Researcher: The binder covers an arginine-rich, mostly polar face of YhcF, a DNA-binding transcriptional regulator of the GntR family from Faecalicoccus. Helices, a strand and loops all contribute to that face. The starting point is an 83-residue minibinder.

Target sequence: MNNPFSNERPIYLQIVDRIKVKIITKEYRPGDKLPSVREMASLMQVNPNTMQRAFSILESEELVRSHRTSGRYVDLDEEKIAKLRKDLAREQTTAFLGSMEQMGFTMDEILEELEKLREEK
Starting binder: SDEEEFEELVKDAINDAYDALFNGGDEEAAKDALKKAARFLAEQGVDEDFMYDVLPDMSDFPEDELDRLLGLLDEAFEEVEAE

Predicted starting complex, target first:
């Protein structure tokens, strides 16, 4: 079963995030040719327009490059991938902290729970 | 350049498909116009995403019309692959 999309954000932005994760986890490596709009739309279970918008965002962020007639490729070096990874980690951590704060947890309580989880590893 | 000729061919096919679909109500004629271009580009070794990239650049189609054309384009590629 595919992971469902959230209703709180545009689907094409969620696709962008999923592709960024594939890049930092090395499922897609520098120079790899990405699946076509049609193939990716099928995999993500979205219409082609939604997928095209996601690719356009990735291109504008210089994570992906279109070679026009030859297709679309991952266009990052290892330094940019490392930065992308750090940025995604900060984004996820900030969202997590915001959610915990809304539930009334203090930073001390959050850190205590994280330390317990770290010791379980 | 060959890329400019391909782009013109794709734009012409998209315009033909648009007219057939939205002015003529003929979905099969619209898809046939797209298939003709898809087949030619495939024979030239051009990546199928080239057509997907050209479509949004042609005038600002209303979102619902663009979605429908993209759906027909998907069907056109599927049928050309089956040939």
């Amino acid at each position: 079963m595919n992971n469902p999309f959230s209703n709180e954000r545009p689907i094409y932005l969620q696709i962008v995030d999923r592709i960024k994760v594939k890049i930092i986890t090395k499922e897609y490596r520098p120079g790899d040719k990405l699946p076509s709009v049609r193939e990716m739309a099928s995999l993500m279970q979205v219409n082609p327009n939604t997928m095209q918008r996601a690719f356009s965002i990735l291109e504008s962020e210089e994570l992906v490059r279109s070679h026009r007639t030859s297709g679309r490729y991952v266009d990052l070096d290892e330094e940019k991938i490392a930065k992308l990874r750090k940025d995604l980690a900060r984004e996820q951590t900030t969202a997590f902290l915001g959610s915990m704060e809304q539930m009334g947890f203090t930073m001390d309580e959050i850190l205590e729970e994280l330390e317990k989880l770290r010791e379980e590893k | 350049s060959d890329e400019e000729e391909f782009e013109e061919l794709v734009k012409d096919a998209i315009n033909d498909a648009y007219d057939a679909l939205f002015n003529g109500g003929d979905e099969e004629a619209a898809k046939d116009a797209l298939k003709k271009a898809a087949r030619f580009l495939a024979e030239q070794g051009v990546d199928e995403d080239f057509m997907y990239d050209v479509l949004p650049d042609m005038s600002d189609f209303p979102e619902d019309e663009l979605d429908r054309l993209l759906g027909l384009l998907d069907e056109a590629f599927e049928e050309v692959e089956a040939e």

What holds the two together at the start?

Modeller: No laboratory affinity measurements support anything here; the structures and the outcomes are all computed. In the starting model, acidic binder residues meet target Lys33, Arg38, Arg68 and Arg72. Between them, binder Phe50 lies against target Arg68 and Thr69, Tyr52 against Val37 and Arg38, and Leu70 against Pro48 and Asn49.

Researcher: Take helix 3 first. What do Phe50Val and Tyr52Phe do together?

Modeller: Predicted affinity decreases sharply, so the starting design stays the reference. The model finds no dependable placement for this variant, so its new contacts can't be read. Valine is smaller than phenylalanine and not aromatic, which may leave target Arg68 and Thr69 poorly covered.

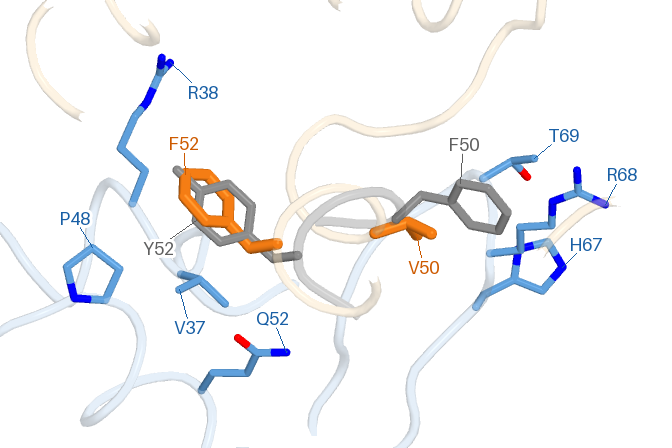
Close-up of Phe50Val and Tyr52Phe near target Val37, Arg38, Arg68 and Thr69, with old side chains gray, new ones orange and target residues blue. In every panel, a dashed line is a polar contact in that particular model; a bond that most other predictions lack is treated as absent in the text.

Researcher: And Tyr52Phe with Glu3Asp, at the start of helix 1?

Modeller: This pair is predicted to be beneficial and becomes the new reference. Phe52 keeps Tyr52's contacts with target Val37 and Arg38, so the hydroxyl seems dispensable. Asp3 has only a loose hold on target Arg68, where Glu3 had a salt bridge. Binder Asp74 gains a salt bridge with target Arg38. The two mutations' shares can't be separated.

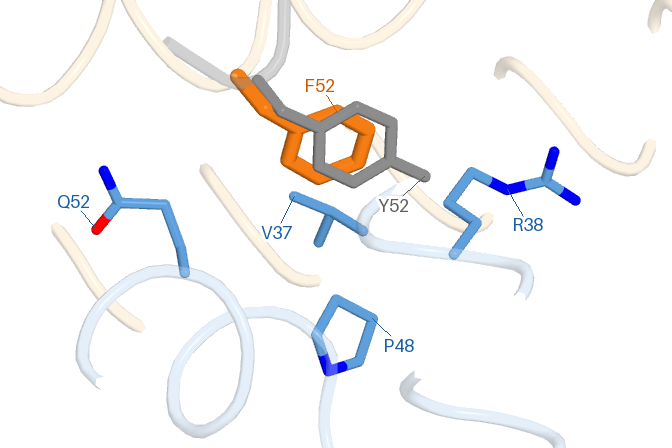
Close-up of Tyr52Phe near target Val37, Arg38, Pro48 and Gln52.

Researcher: What about Glu48Tyr and Phe52Met, both on helix 3?

Modeller: Predicted affinity drops steeply, and the reference stands. In the reference, Glu48 hydrogen-bonds to target Ser36 and forms a salt bridge with Arg38. Tyrosine lacks the negative charge for that bridge, a likely part of the problem, but no reliable complex emerges to show it.

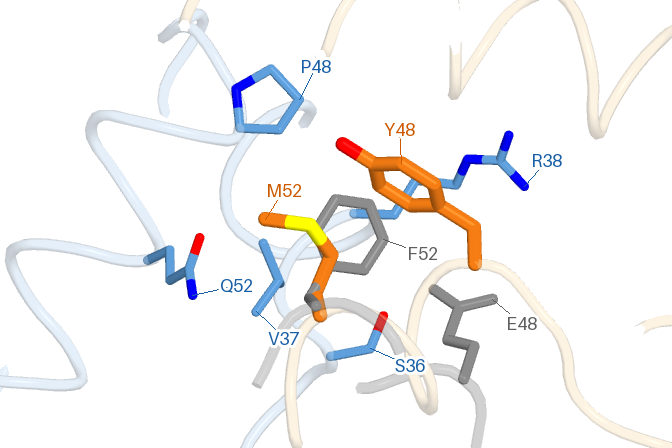
Close-up of Glu48Tyr and Phe52Met near target Ser36, Val37, Arg38 and Gln52.

Researcher: Next, Asp53Glu on helix 3 with Glu81Gln on helix 4.

Modeller: The variant is predicted to be deleterious, so the reference is unchanged. Glu53 keeps Asp53's hydrogen bond to target Ser66 and salt bridge with Arg72, and also its uneasy closeness to the target's acidic Glu59. Gln81, being neutral, loses the salt bridge to target Arg38 and makes only slight contact, which may explain the decline.

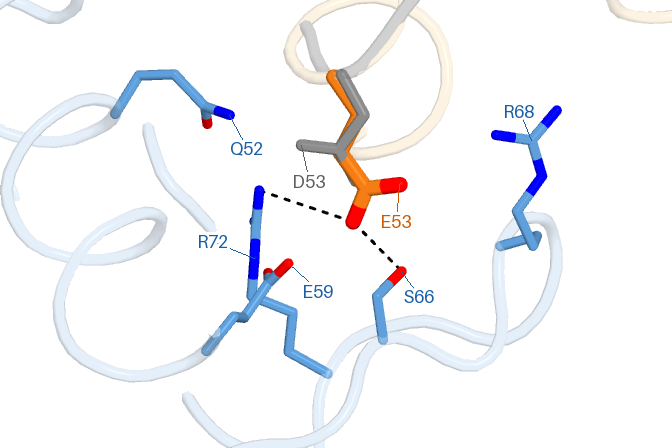
Close-up of Asp53Glu near target Glu59, Ser66 and Arg72.

Researcher: Val46Asn in the loop, with Asp49Glu on helix 3?

Modeller: Predicted affinity falls a long way, and the reference remains. Val46 touches target Thr69; Asp49 lies along Ser36 and Val37, hydrogen-bonds to Val37's backbone and pairs with Arg72. The variant has no trustworthy pose, so the contacts don't say which mutation matters more.

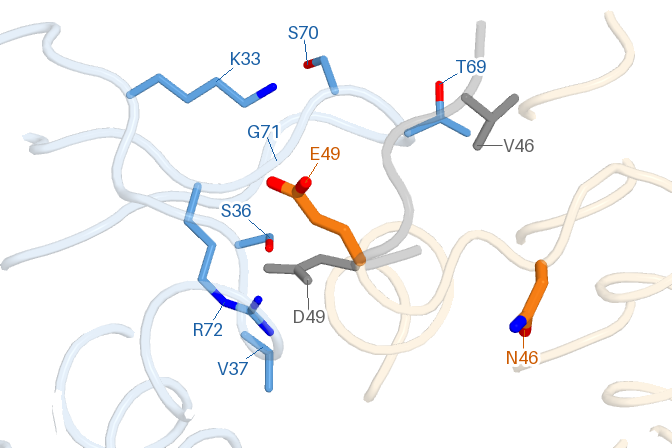
Close-up of Val46Asn and Asp49Glu near target Ser36, Val37, Thr69 and Arg72.

Researcher: How does Phe6Tyr on helix 1 fare with Phe52Leu?

Modeller: Predicted affinity decreases, and the reference holds. Tyr6 still touches target Thr69. Leu52 keeps Val37 but loses Arg38, though its backbone gains a hydrogen bond to target Gln52. Binder Asp74 also leaves target Pro48. Leucine has no aromatic ring to lay against the arginine, a plausible cause.

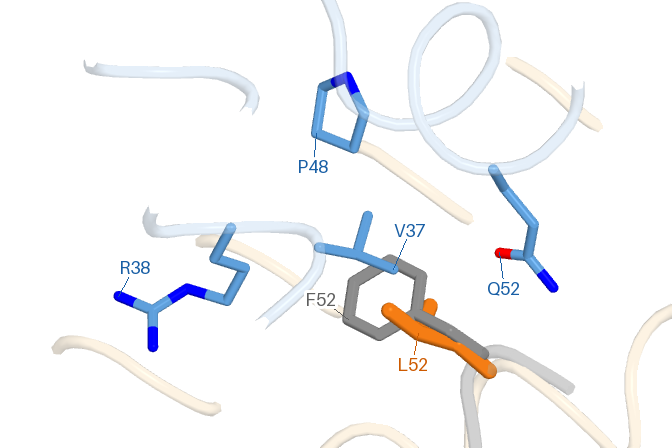
Close-up of Phe52Leu near target Val37, Arg38, Pro48 and Gln52.

Researcher: Now Pro56Tyr on helix 3 and Glu81Asp on helix 4.

Modeller: Together they are predicted to be beneficial, and this variant becomes the reference. Pro56 makes only marginal contact with target Gln52, whereas Tyr56 rests against both Gln52 and Ser56. Asp81 retains the salt bridge with target Arg38. The larger side chain at 56 probably helps, though the pair is untested separately.

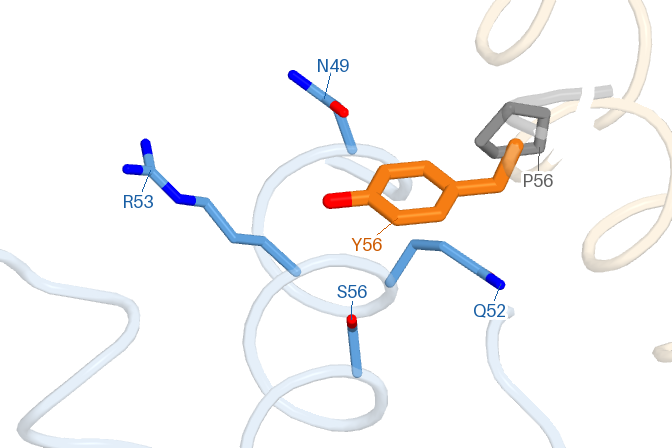
Close-up of Pro56Tyr near target Asn49, Gln52, Arg53 and Ser56.

Researcher: Does a bigger aromatic suit position 50? Try Phe50Trp, with Asp81Glu.

Modeller: Predicted affinity decreases, leaving the reference in place. Trp50 stays against target Arg68 but loses Thr69. Nearby, Val46 also leaves Thr69, Glu7 loses its salt bridge with Arg68, and Asp47's backbone hydrogen bond moves from Thr69 to Arg68. Glu81 still pairs with target Arg38. Tryptophan's bulk may be what disturbs this region.

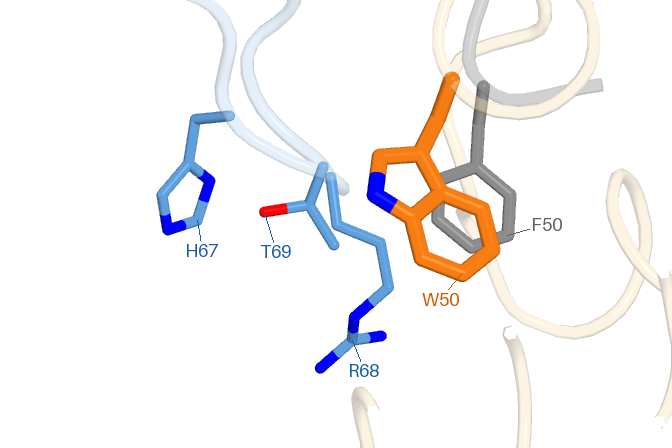
Close-up of Phe50Trp near target His67, Arg68 and Thr69.

Researcher: Glu7Gln on helix 1 and Asp49Leu on helix 3?

Modeller: This variant is predicted to be strongly deleterious, and the reference stays. Both mutations remove a negative charge: Glu7 pairs with target Arg68, and Asp49 with Arg72. Leucine also can't make Asp49's side-chain hydrogen bond to the backbone of Val37. The complex can't be placed with any certainty, so the blame stays shared.

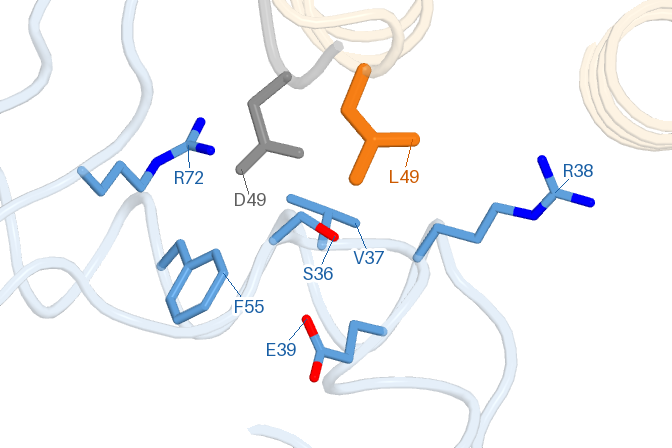
Close-up of Asp49Leu near target Ser36, Val37 and Arg72.

Researcher: Asp3Glu and Glu78Asp swap one acid for another on helices 1 and 4. Do they matter?

Modeller: The pair is predicted to be neutral, so the reference isn't replaced. Glu3 lies against target Arg68 where Asp3 forms a salt bridge, and Asp78 keeps Glu78's salt bridge with Arg38. Charge is conserved at both sites, which fits the lack of change.

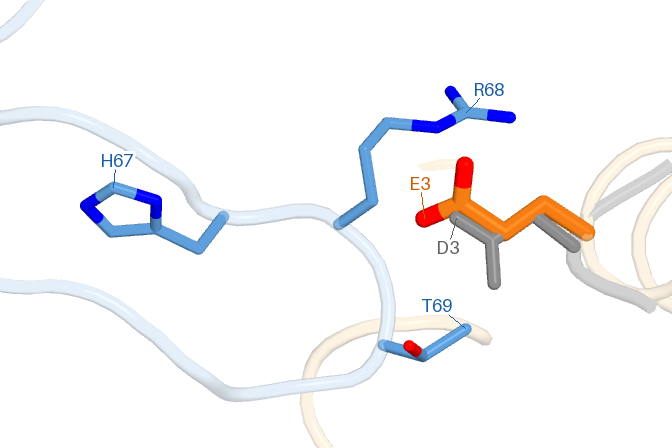
Close-up of Asp3Glu near target His67, Arg68 and Thr69.

Researcher: Phe50Tyr with Phe52Met?

Modeller: Predicted affinity decreases sharply, and the reference is kept. Tyr50 preserves the contacts with target Arg68 and Thr69, while Met52 holds Val37 but loses Arg38. The missing aromatic ring at 52 is the likelier weakness, but the contact changes look small for so large a fall.

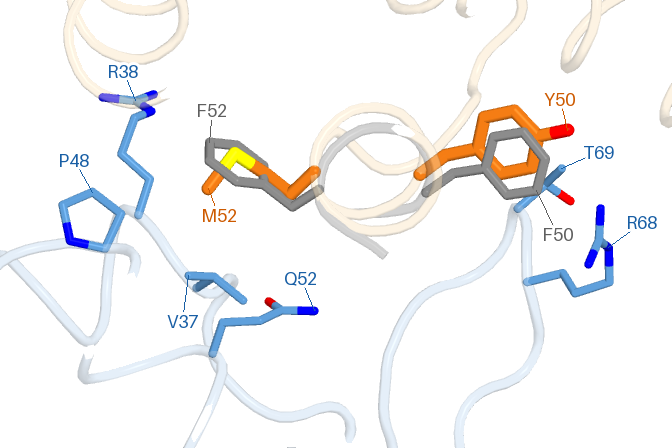
Close-up of Phe50Tyr and Phe52Met near target Val37, Arg38, Arg68 and Thr69.

Researcher: What of Glu48Gln and Asp53Tyr on helix 3?

Modeller: A large loss of affinity is predicted, with no change of reference. Glu48 pairs with target Arg38 and Asp53 with Arg72; neither glutamine nor tyrosine carries the charge for that. Losing two acids facing arginines may be enough, but no convincing pose exists to confirm it.

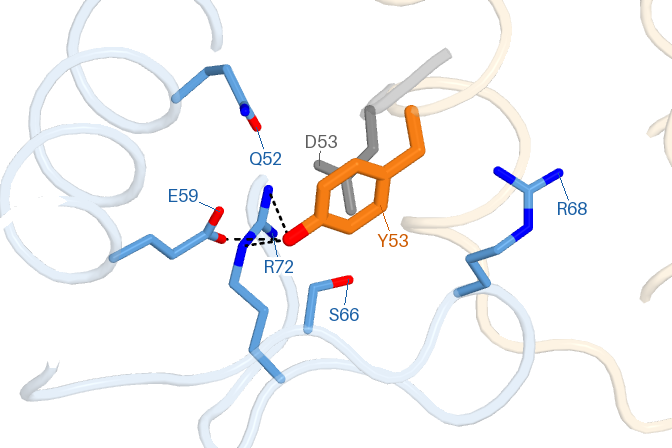
Close-up of Asp53Tyr near target Gln52, Ser66 and Arg72.

Researcher: Asp47Glu in the loop and Leu70Glu on helix 4?

Modeller: The combination is predicted to be severely deleterious; the reference survives. Asp47 bridges to target Lys33, shares a backbone hydrogen bond with Thr69 and sits against Ser70 and Gly71. Leu70 touches Asn49, and a charged glutamate may suit that spot poorly. The model again gives no usable arrangement, so neither mutation can be singled out.

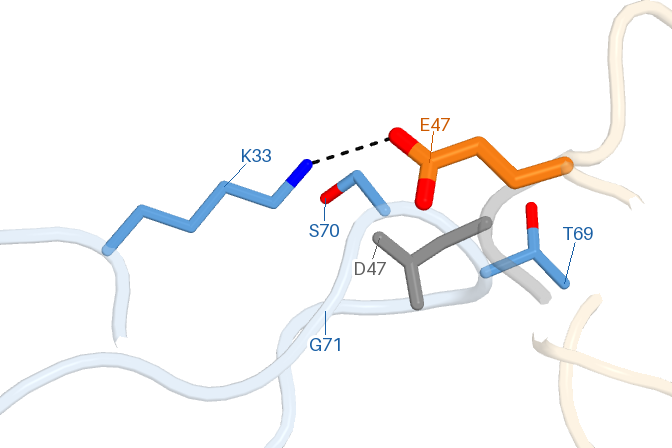
Close-up of Asp47Glu near target Lys33, Thr69, Ser70 and Gly71.

Researcher: Asp3Leu on helix 1, with Leu70Met on helix 4?

Modeller: Predicted affinity increases, and this variant takes over as the reference. Leu3 swaps the salt bridge with target Arg68 for nonpolar contact with the same residue. Met70 keeps Asn49 and adds Gln52, perhaps because its side chain is longer, and binder Leu66 now reaches Asn49. The credit belongs to the pair.

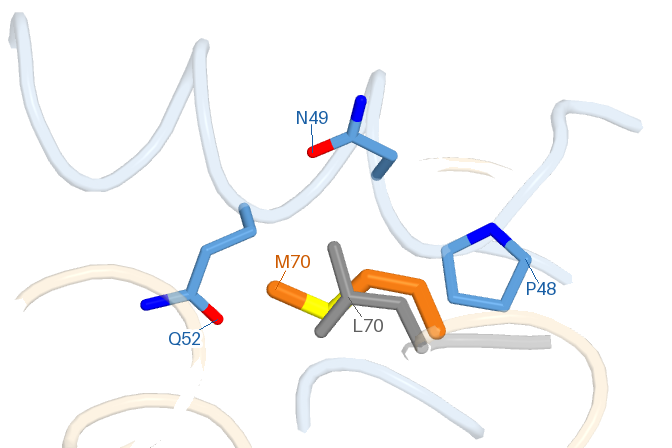
Close-up of Leu70Met near target Pro48, Asn49 and Gln52.

Researcher: Asp47Pro and Tyr56Ala?

Modeller: Predicted affinity falls heavily, so the reference stays put. Pro47 touches target Thr69 and Ser70 but loses the salt bridge with Lys33 and the backbone hydrogen bond with Thr69. Ala56 keeps Gln52 but gives up Arg53 and Ser56. Val46 and Phe50 also leave Thr69, while Glu48 gains contact with Arg38. Lost charge at 47 and lost size at 56 both fit.

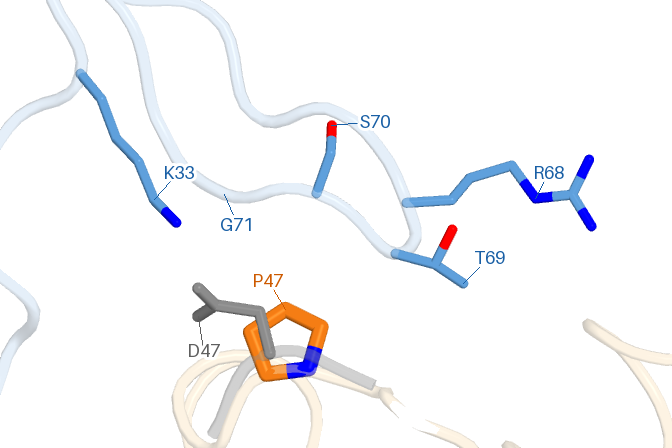
Close-up of Asp47Pro near target Lys33, Thr69, Ser70 and Gly71.

Researcher: Glu7Arg, and Tyr56Phe?

Modeller: No real change is predicted, and the reference is retained. Glu7 has no steady target contact in this reference, and neither does Arg7. Phe56 matches Tyr56 against target Gln52, Arg53 and Ser56, so the ring seems to matter more than the hydroxyl. Binder Phe6 picks up Thr69.

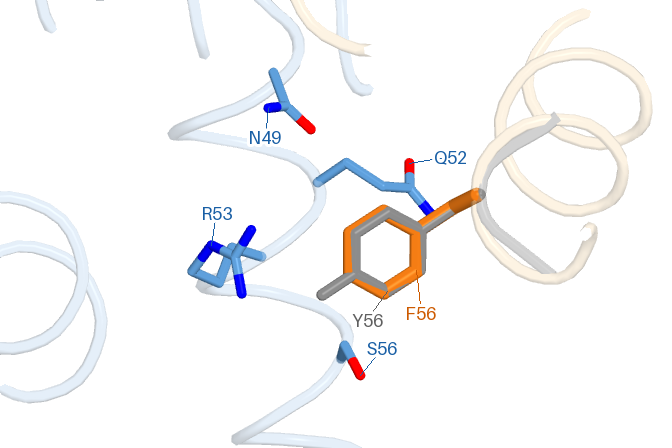
Close-up of Tyr56Phe near target Gln52, Arg53 and Ser56.

Researcher: Glu48Ile with Met70Leu?

Modeller: It is predicted to be highly deleterious, and the reference doesn't move. Isoleucine can't replace Glu48's salt bridge with target Arg38 or its hydrogen bond to Ser36. Leu70 served in earlier references, so Glu48Ile is the stronger suspect, though the pose is too uncertain to prove it.

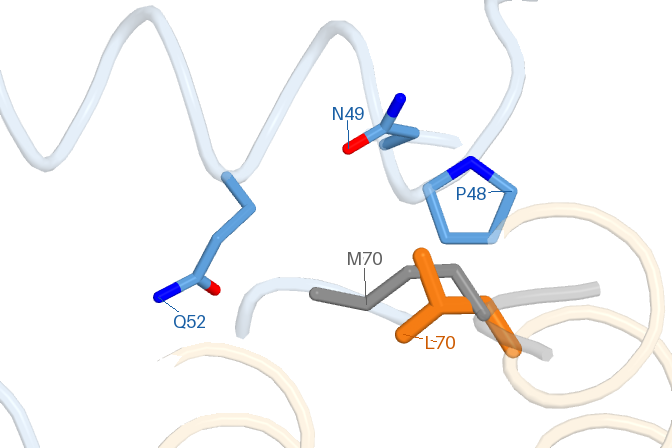
Close-up of Met70Leu near target Pro48, Asn49 and Gln52.

Researcher: Asp49Glu again, now with Phe77Thr on helix 4?

Modeller: Predicted affinity drops drastically; the reference is unaffected. Glu49 reproduces every contact of Asp49 and adds some with target Arg72. Thr77 replaces Phe77's broad contact with Arg38 by a hydrogen bond, and Asp74 loses its salt bridge there. Losing the aromatic ring may contribute, but the contacts don't fully explain the size of the drop.

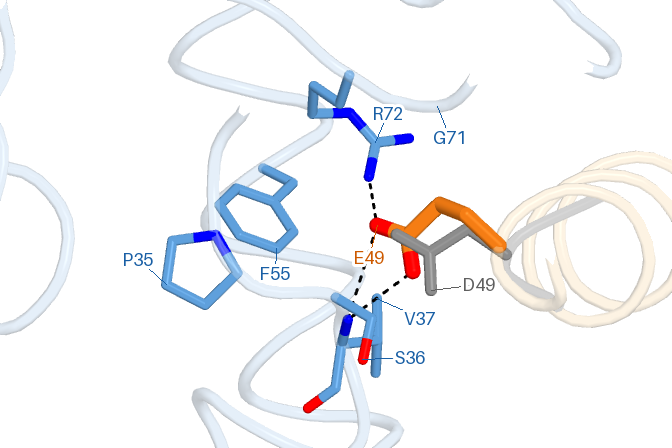
Close-up of Asp49Glu near target Ser36, Val37 and Arg72.

Researcher: And Asp49Thr with Phe52His?

Modeller: Another steep decrease is predicted, and the reference stands. Thr49 only grazes target Ser36 and Arg72, without Asp49's salt bridge or hydrogen bond. His52 holds Val37 but not Arg38, and Asp74 loses its salt bridge with Arg38. On helix 4, Asp67 shifts from Asn49 to Asn47, and Met70 gains Pro48. The missing charge at 49 is a likely factor.

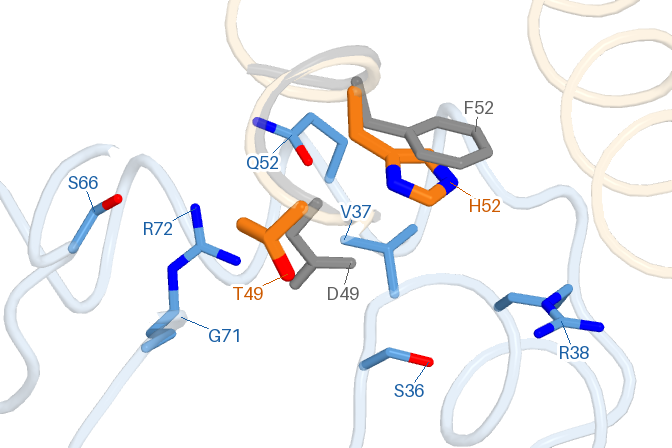
Close-up of Asp49Thr and Phe52His near target Ser36, Val37, Arg38 and Arg72.

Researcher: Which design comes out on top?

Modeller: The variant that brings in Asp3Leu and Leu70Met. Relative to the start it carries Glu3Leu, Tyr52Phe, Pro56Tyr, Leu70Met and Glu81Asp, and its predicted affinity is far higher.

Best design: SDLEEFEELVKDAINDAYDALFNGGDEEAAKDALKKAARFLAEQGVDEDFMFDVLYDMSDFPEDELDRLMGLLDEAFEEVDAE

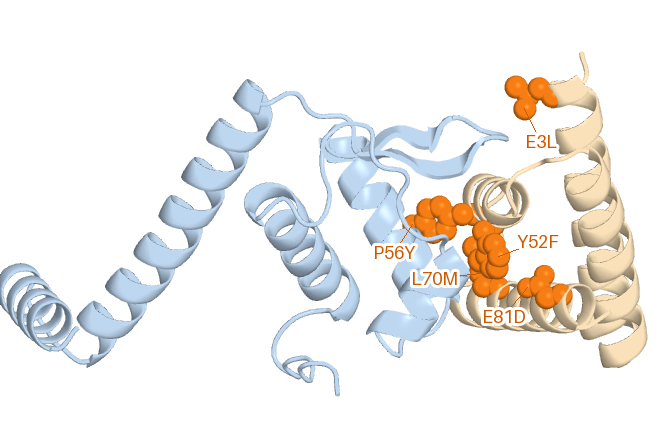
The whole final complex, with the target pale blue, the binder pale orange and the side chains that differ from the start shown as orange spheres.

Researcher: So what does this target want from a binder?

Modeller: The predictions favor acids facing its basic residues: Asp47 for Lys33, Glu48 for Arg38, and Asp49 and Asp53 for Arg72. Every replacement tried at these four sits in a losing variant, even acid-for-acid swaps, though always with a partner mutation. Helix 4 looks more tolerant: either acid at 78 or 81 keeps its bridge to Arg38, while neutral Gln81 appears in a loser.

Aromatics matter between the charges. Phe50 is the safest choice at its site, since valine, tryptophan and tyrosine all appear in losing variants. Position 52 favors phenylalanine over leucine, methionine or histidine, and position 56 accepts tyrosine or phenylalanine but probably not alanine. Phe77 is best kept, on thinner evidence. At 70, methionine or leucine looks suitable and glutamate risky. Position 3 is flexible: acids and leucine all reach Arg68.

What to avoid, then, is stripping charge from helix 3, shrinking its aromatics, or assuming that a similar side chain is a safe one.